# Mutations in an antibody Fv directed at a DUF5615 domain

The target was a DUF5615 domain-containing protein from Actinomycetota.

Target sequence: MRLLLDANLSPKRVGAALEAQGHDVLALAANPRLSALDDPEVLALAADQDRILVTRNCRDFAPLLREWAEAGRSHSGCILIWTLGHQQFDAIIDGVARVLESRPEPSAWGDVTLAL

Starting Fv, with heavy (HC) and light (LC) chains each numbered sequentially: VH: DVQLQESGPSLVKPSQTLSLTCSVTGDSITNQFWSWIRKFPGNRLEYMGYVTYDGKTYYNPSLKSRISITRDTSKNQYYLDLNSVTTEDTATYYCANDRGEYWGQGTLVTVSA VL: DIVLTQSPATLSVTPGNSVSLSCRASQSILIFLHWYQQKSHESPRLLIKYASFRASGIPSRFSGSGSGTDFTLSINSVETEDFGMYFCQQRFEDHSTFGGGTKLEIK

Co-folded model of the target and the binder:
């Protein structure tokens, strides 16, 4: 699967583990300039690159996703991490992996938002 | 509001070091990324490099052997040092936040014997 | 180096008409393209960030589009204060680069 990890997710712990599972990962926190993107820019980048957005910033992304839906704008999927802290690397990796395995077809992620 | 102001000499001799100061008001320099850009005669802009909010630096590869960007958080200033200048370094030098939202007024530096 | 090629080099327009300025990248820069305006004796002014996001305080007659290698700045109903230089900048990699500029002048 093609993923975009928001800056609140570790590229070294979470990103590398997901890459080892065969996913194509763009981790925003791996580059200082990419980590400075605002949330609307992050969502636009994920949609442009056909990547599933993975983020812990549910508070800011949930209204943006609603705004896109109301405007008829499409995205390539979003995984909102609601209940896991930044340092819960294994739980994040396992949760993301399970959700991706349950929807293995990229086309099944269009405009889909799932919570962990 | 964030404001930036460049200061330093307007004339530098070849082979010397060009040294400029950017003074920042309205925000702490530890809150953003800060950059140096120069504009050559003929309207060509060149990005020189940046310093991060924790003091790491990134430099234009063509300048990497000659450039240093440093900061002093107690003065809320950051600096450009460009070593071994030639007449080709004659340009207007700008400081800016790296997102490009705030720019200094620019300072013309002439490199001439 | 990522080369940004701006065209045309000069664009003459009568106020009230609309124009489009082109910036083409030598490789994909995704959406990491910014547009600046620079008038004589002034510092650059950020117009558009990340291909399509207007910067704070920029009038709605300015808009940006594109991704990958081909980007456009559009100005609907050009006003007299819009004349000057326009530059694109890529911030896809730490080695940022600028285009050569387009001069917008009165016809």
């Amino acid at each position: 699967m093609r993923l975009l990890l928001d800056a609140n997710l570790s590229p070294k712990r979470v990103g590398a583990a997901l890459e080892a599972q065969g996913h194509d990962v763009l981790a925003l926190a791996a580059n200082p300039r990419l980590s400075a993107l605002d949330d609307p820019e992050v969502l636009a980048l994920a949609a442009d690159q056909d990547r599933i957005l993975v983020t812990r910033n549910c508070r800011d992304f949930a209204p943006l996703l609603r705004e896109w839906a109301e405007a008829g704008r499409s995205h390539s999927g979003c995984i909102l991490i609601w209940t896991l802290g930044h340092q819960q690397f294994d739980a994040i990796i396992d949760g993301v992996a399970r959700v991706l395995e349950s929807r293995p077809e990229p086309s099944a992620w269009g405009d889909v938002t799932l919570a962990l | 509001d964030v404001q930036l102001q460049e200061s330093g000499p307007s004339l530098v001799k070849p082979s010397q070091t060009l040294s400029l100061t950017c003074s920042v008001t309205g925000d702490s320099i530890t809150n953003q990324f800060w950059s140096w850009i120069r504009k050559f005669p003929g309207n060509r802009l060149e990005y020189m490099g940046y310093v991060t909010y924790d003091g790491k630096t990134y430099y234009n590869p063509s300048l990497k052997s000659r450039i240093s960007i440093t900061r002093d958080t107690s003065k809320n200033q950051y600096y450009l040092d460009l070593n071994s200048v030639t007449t080709e370094d004659t340009a207007t030098y700008y400081c800016a936040n790296d997102r490009g939202e705030y720019w200094g007024q620019g300072t013309l530096v002439t490199v001439s014997a | 180096d990522i080369v940004l090629t701006q065209s045309p080099a000069t664009l003459s327009v009568t106020p009230g008409n609309s124009v489009s300025l082109s910036c083409r990248a030598s490789q994909s820069i995704l959406i990491f393209l910014h547009w600046y305006q620079q008038k004589s004796h002034e510092s650059p002014r950020l117009l558009i960030k990340y291909a399509s996001f207007r910067a704070s305080g920029i009038p709605s007659r300015f808009s940006g589009s594109g991704s990958g290698t081909d980007f456009t700045l559009s100005i609907n109903s050009v006003e007299t204060e819009d004349f000057g230089m326009y530059f694109c900048q890529q911030r896809f990699e730490d080695h940022s680069t600028f285009g050569g500029g387009t001069k917008l002048e009165i016809k």

All structures and binding outcomes described here were computed from models of the complex, and none was measured.

1. The first variant carried HC D98T in CDR-H3, where Asp98 formed a salt bridge with target Arg33. Binding was predicted to fall sharply relative to the starting design, which remained the reference. The variant could not be placed reliably on the target. Threonine is branched and uncharged, and the loss of a carboxylate to pair with the arginine was the likely cause.

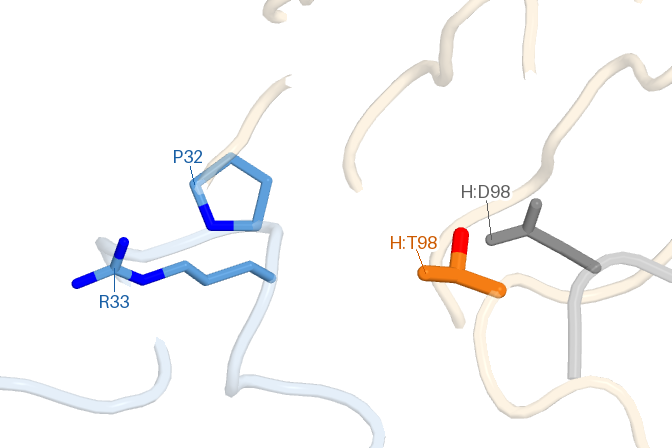
HC D98T near target Pro32 and Arg33, with the old side chain in gray, the new one in orange and target residues in blue. Each close-up shows one of several predicted models, with close polar atoms joined by dashes; only those that persist from model to model count as bonds in the text.

2. LC R91V altered CDR-L3, where Arg91 lay against target Arg33 despite their shared positive charge. The mutation severely compromised predicted affinity and was discarded. No dependable binding geometry emerged, so contacts could not explain the result. Removing a like charge was evidently not enough, and a branched, nonpolar valine may have been a poor neighbour for the target's guanidinium group.

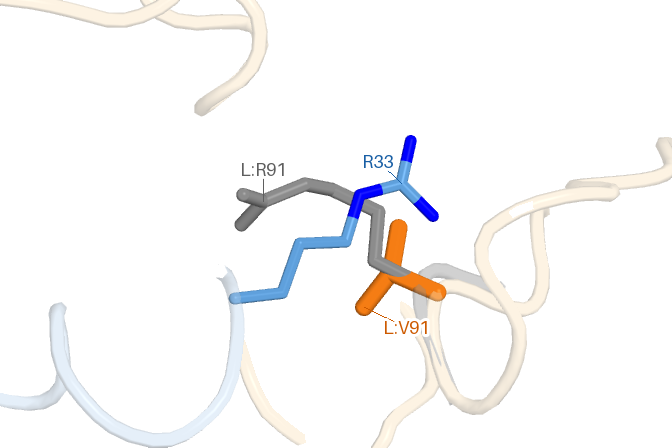
LC R91V beside target Arg33.

3. In CDR-L1, LC L30K replaced a leucine that rested on target Leu45 and Gln49. Bearing this substitution, the binder was predicted to bind far less strongly, and the reference stood. Its orientation on the target was uncertain. Although target Asp48 lay nearby, lysine probably brought a charge that was costly to bury against Leu45.

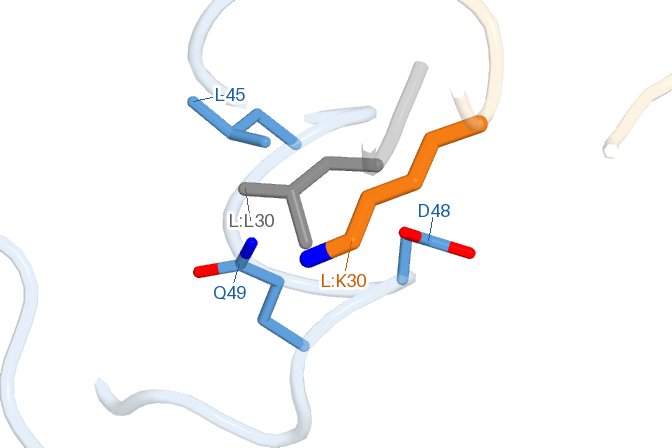
LC L30K with target Leu45, Asp48 and Gln49.

4. HC D98E was combined with LC D94S. HC Asp98 was the salt-bridge partner of target Arg33, while LC Asp94, in CDR-L3, only grazed target Asn31 and Arg33. In the model, the pair appeared to impair binding greatly, and neither was kept. The complex was too uncertain to assign contacts. Glutamate preserves the charge but reaches farther, which may have misaligned the salt bridge, although the loss of the LC carboxylate could also have contributed.

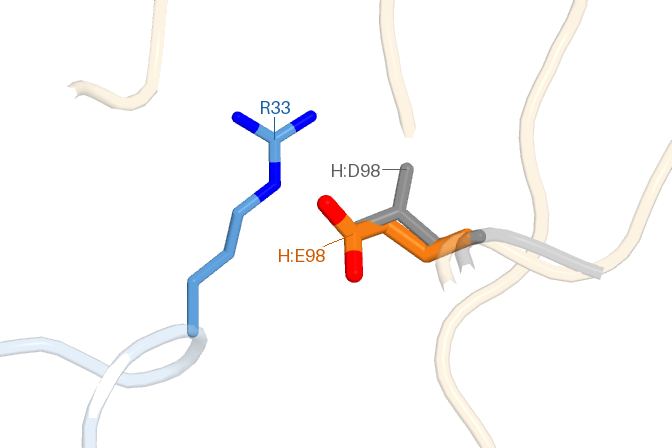
HC D98E near target Arg33, with the variant superimposed on the earlier design's pose.

5. The next variant paired LC L30Y, at the leucine touching target Leu45 and Gln49, with LC R91T, at the arginine alongside target Arg33. These yielded a binder predicted to grip the target less firmly than the reference, which was retained. No well-defined arrangement was found. A rigid ring at position 30 or a branched side chain at position 91 might have fitted poorly, but their effects could not be separated.

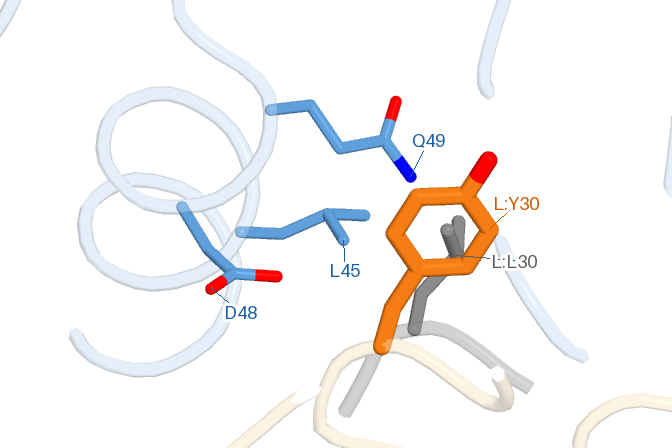
LC L30Y with target Leu45, Asp48 and Gln49.

6. HC D98E and LC R91E together changed both the aspartate paired with target Arg33 and the arginine lying against it. For this variant, binding was expected to be much weaker than that of the reference, and it was set aside. The model did not settle on a binding mode. Extra negative charge around an arginine might seem attractive, but carboxylates must be positioned correctly and can repel each other. Both variants containing HC D98E fared badly, which cast suspicion on it without isolating it.

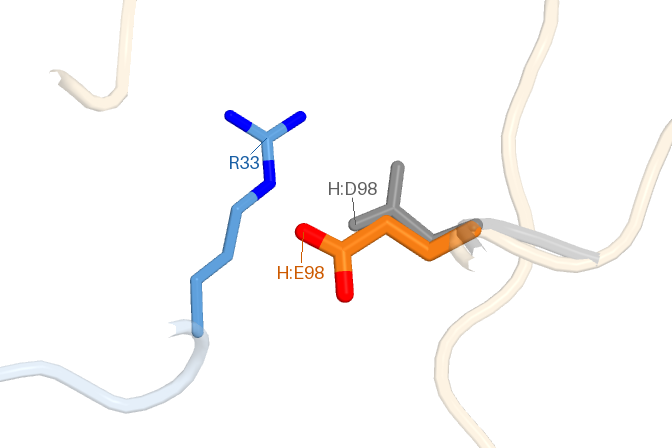
HC D98E beside target Arg33, shown with the variant overlaid on the earlier design's pose.

7. In CDR-H1, HC Phe33 packed against target Pro32 and Arg33. When HC F33I was applied, predicted binding rose markedly, and this variant became the reference. Ile33 touched the same target residues, so the contacts alone did not account for the gain. A smaller aliphatic side chain may have fitted the proline ring more closely while leaving more room for the arginine.

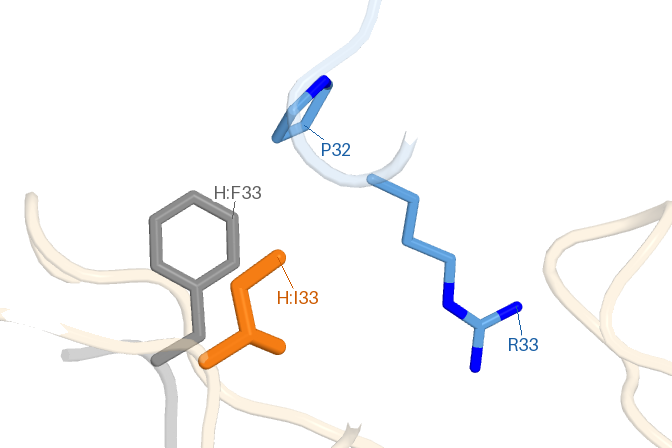
HC F33I against target Pro32 and Arg33.

8. LC F92N changed a CDR-L3 phenylalanine that had no persistent contact with the target. The mutation boosted predicted affinity and was carried forward alongside HC F33I. Asn92 itself only brushed target Arg33, but LC His95 gained a backbone hydrogen bond to that arginine, and LC Leu30 gained packing against target Leu45. The benefit was therefore probably indirect, with the smaller, polar residue allowing the loop to sit more favorably.

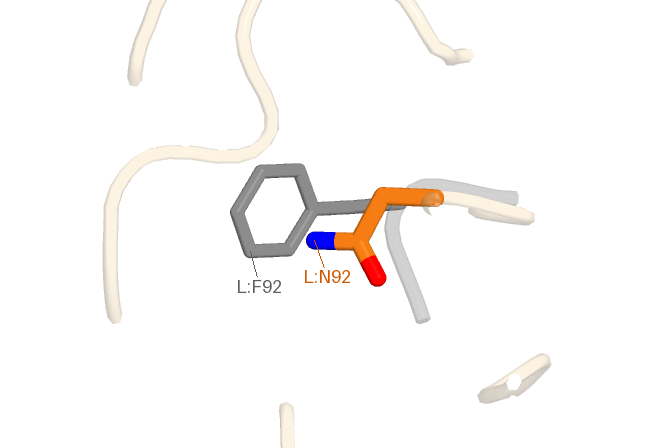
LC F92N, with no target residue near enough to be drawn.

9. HC T52A, in CDR-H2, shortened a threonine that contacted target Pro32, and LC R91S removed the arginine next to target Arg33. Bearing both substitutions, the binder was predicted to bind with about the same strength, so the reference was unchanged. Ala52 and Ser91 still touched their respective partners. HC Tyr53 gained contact with target Pro32 and LC Phe32 with target Leu37, while LC Ser96 formed a hydrogen bond to Arg33 and the backbone bond from LC His95 was lost. These shifts may have offset one another. Arginine was thus not indispensable at LC position 91, at least in this background.

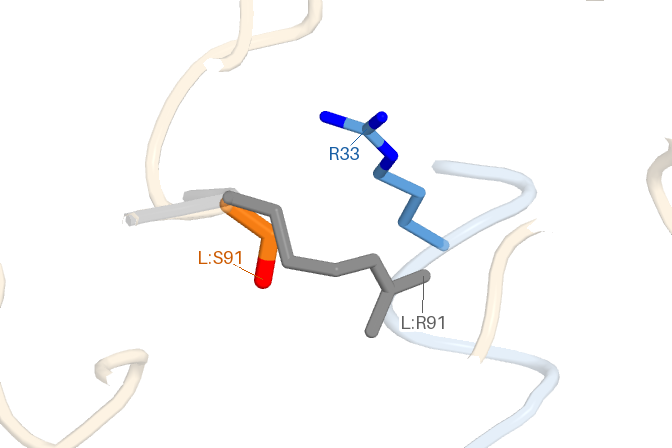
LC R91S next to target Arg33.

10. LC L30G removed the side chain that lay on target Leu45 and Gln49. In the model it appeared to impair binding, and it was not adopted. Gly30 made only a glancing contact with target Asp48. LC Lys49 gained packing against target Glu41, but HC Thr52 lost target Pro32, HC Arg99 lost its salt bridge to Glu41, and LC His95 lost its backbone bond to target Arg33. Without nonpolar support at position 30, the Fv seemed to shift across the wider interface.

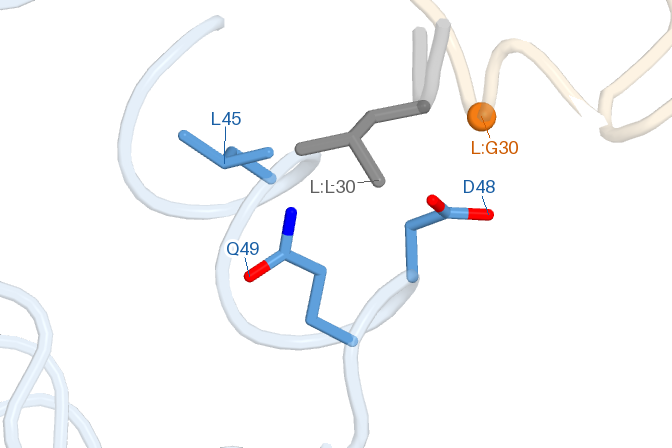
LC L30G with target Leu45, Asp48 and Gln49.

11. The ring of HC Tyr50, in CDR-H2, lay against target Arg33. HC Y50S yielded a binder predicted to grip the target far less firmly than the reference, and it was rejected. Ser50 hydrogen-bonded to Arg33, and new packing appeared between HC Tyr53 and target Pro32 and between LC Phe32 and target Leu37. These additions apparently could not replace an aromatic face, which offers arginine both a broad surface and a possible cation–π interaction.

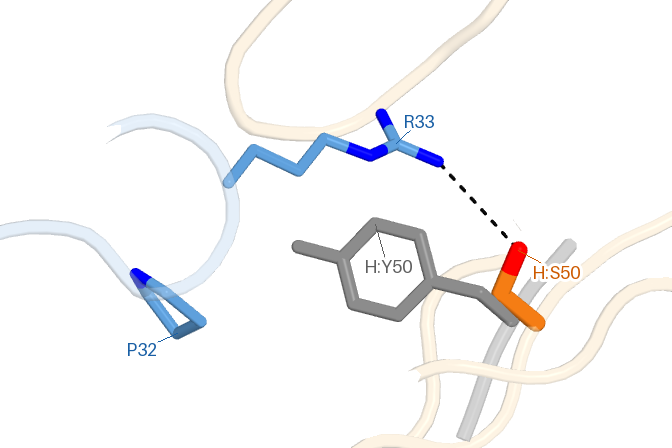
HC Y50S near target Pro32 and Arg33.

12. In the reference, the framework residue LC Lys49 formed a salt bridge with target Glu41. For the LC K49R variant, binding was expected to be weaker, and lysine was retained. Arg49 bridged to target Asp38 as well as Glu41, so the contacts did not explain the decline. The larger guanidinium may have crowded an acidic patch already occupied by HC Arg99.

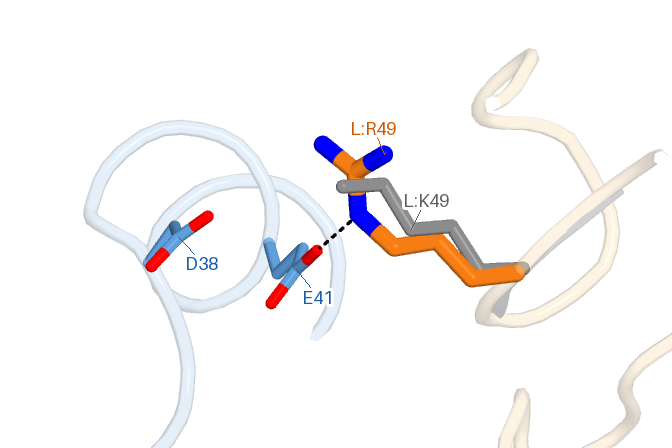
LC K49R with target Asp38 and Glu41.

13. LC N92Y replaced the asparagine that lightly touched target Arg33. With this mutation applied, predicted binding went down, and Asn92 stayed. Tyr92 made no lasting contact with the target, and the backbone hydrogen bond from LC His95 to Arg33 disappeared. This mirrored the original phenylalanine and suggested that an aromatic residue here held CDR-L3 in a less suitable conformation.

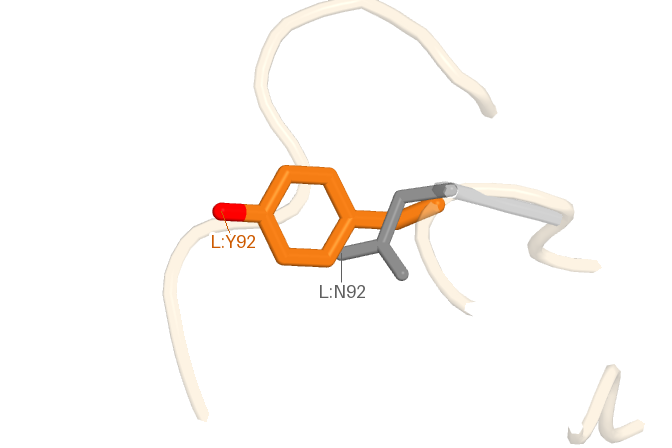
LC N92Y, with no target residue within drawing range.

14. HC Y50P again exchanged the tyrosine that flanked target Arg33. The mutation strongly compromised predicted affinity and was dropped. No trustworthy model of the complex resulted. Proline, like serine, lacks the aromatic face, and it may additionally have distorted the strand leading into the CDR-H2 loop.

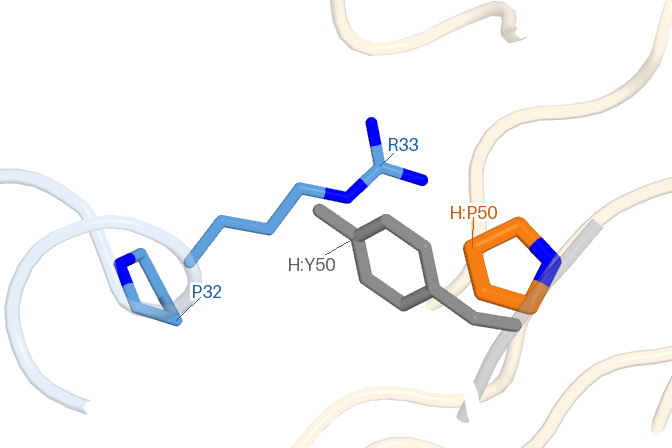
HC Y50P near target Pro32 and Arg33.

15. LC S96W enlarged a CDR-L3 serine that was in marginal contact with target Arg33. Bearing this substitution, the binder was predicted to bind much less strongly, and the reference held. Its position on the target was poorly determined. Tryptophan can stack well with arginine, but here its bulk probably intruded on the space that Arg33 occupied between the two chains.

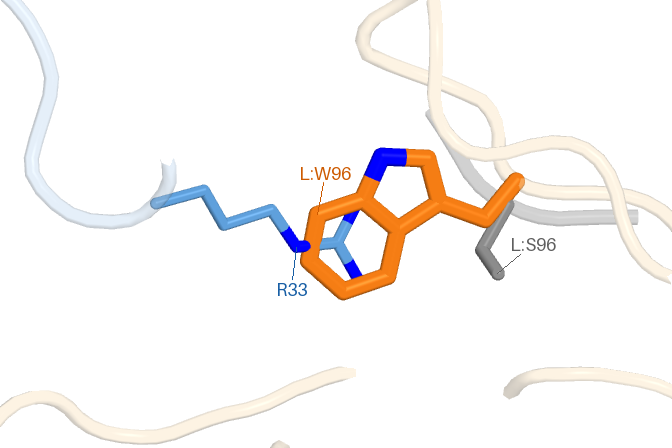
LC S96W beside target Arg33, with the variant placed on the earlier design's pose.

16. LC L30M was introduced with LC E93P. Leu30 contacted target Leu45 and Gln49, and Glu93, in CDR-L3, made a backbone hydrogen bond to target Arg33. In the model, the combination appeared to enhance binding, and both mutations entered the reference. Met30 kept the leucine's partners, whereas Pro93 gave up the hydrogen bond and packed against target Leu34. Methionine offered a flexible nonpolar surface, and proline may have stiffened the loop while adding hydrophobic contact. Neither was tested alone, so the gain belonged to the pair.

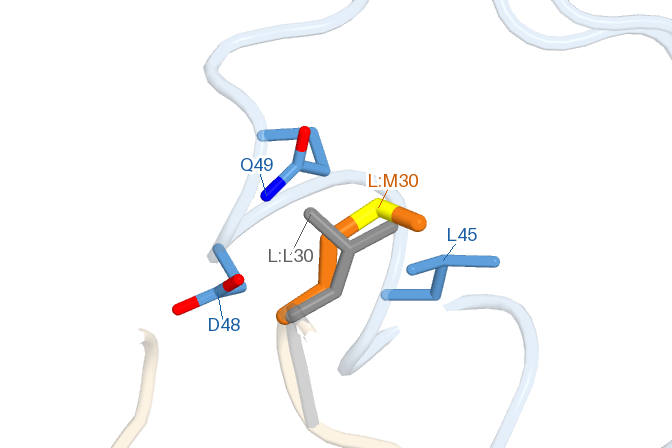
LC L30M with target Leu45, Asp48 and Gln49.

17. HC R99V was paired with LC H95Q. In CDR-H3, Arg99 formed salt bridges with target Asp38 and Glu41 and hydrogen-bonded to the backbone of target Ala36, while LC His95 made a backbone bond to target Arg33. The pair yielded a binder predicted to grip the target far less firmly, and it was not kept. The model gave no clear placement. Valine could reproduce none of the arginine's polar interactions, making it the likelier cause, though an effect of glutamine on CDR-L3 could not be excluded.

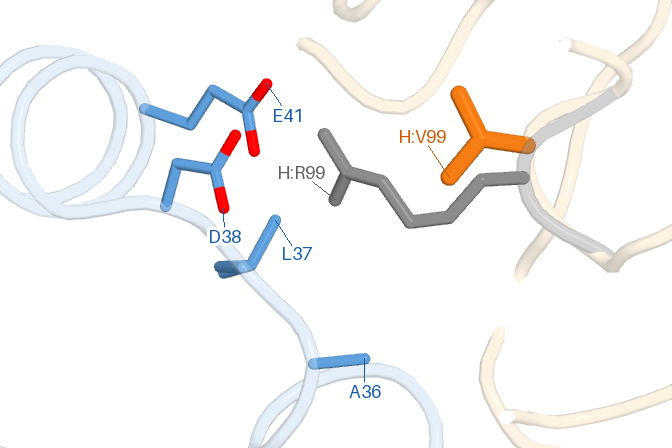
HC R99V with target Ala36, Leu37, Asp38 and Glu41, the variant being superimposed on the earlier design's pose.

18. LC I31D changed a CDR-L1 isoleucine that lay across target Ala44, Leu45 and Asp48. For this variant, binding was expected to be far weaker than that of the reference, which was retained. Asp31 sat close to the like charge of Asp48, and the packing was lost. Electrostatic repulsion probably compounded the removal of a hydrophobic surface.

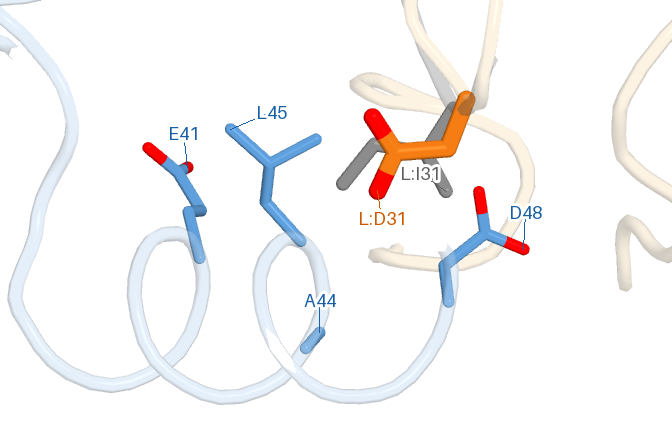
LC I31D with target Glu41, Ala44, Leu45 and Asp48.

The best design overall was variant 16, carrying HC F33I and LC L30M, F92N and E93P. Its interface was modelled with confidence, and it was predicted to bind far better than the starting Fv.

Final sequence: VH: DVQLQESGPSLVKPSQTLSLTCSVTGDSITNQIWSWIRKFPGNRLEYMGYVTYDGKTYYNPSLKSRISITRDTSKNQYYLDLNSVTTEDTATYYCANDRGEYWGQGTLVTVSA VL: DIVLTQSPATLSVTPGNSVSLSCRASQSIMIFLHWYQQKSHESPRLLIKYASFRASGIPSRFSGSGSGTDFTLSINSVETEDFGMYFCQQRNPDHSTFGGGTKLEIK

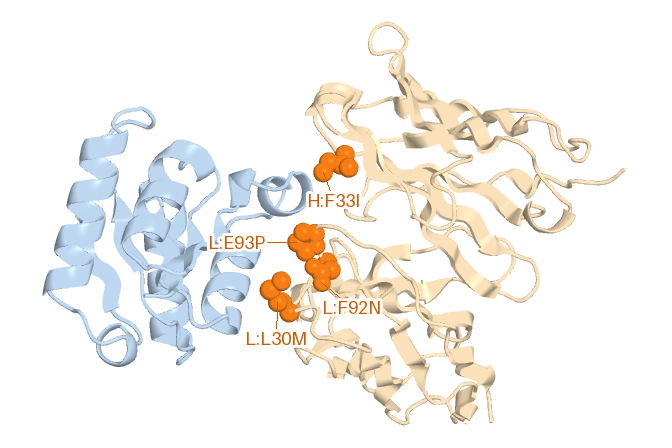
The final complex, with the target in pale blue, the binder in pale orange and the side chains that differ from the start as orange spheres.

Taken together, the predictions favored a binder that enclosed target Arg33, with an aspartate at HC 98, an aromatic ring at HC 50 and isoleucine in preference to phenylalanine at HC 33. In the final model, HC Tyr47, LC Ser96 and the backbone at LC 92 and 95 also hydrogen-bonded to this arginine. CDR-L3 was best served by asparagine at 92, a small residue at 96 and proline at 93, the last tested only with Met30. LC 91 accommodated arginine or, alongside HC T52A, serine.

On the target's acidic patch at Asp38 and Glu41, the predictions favored arginine at HC 99 and lysine at LC 49. Around target Leu45 they favored nonpolar side chains, with methionine or leucine at LC 30 and isoleucine at LC 31, while the unvaried LC Phe32, Tyr50 and Phe53 covered the adjoining surface. They argued against charges at LC 30 or 31, glycine at LC 30, aromatic bulk at LC 92 or 96, valine at LC 91, and loss of either the HC 50 ring or the HC 98 aspartate.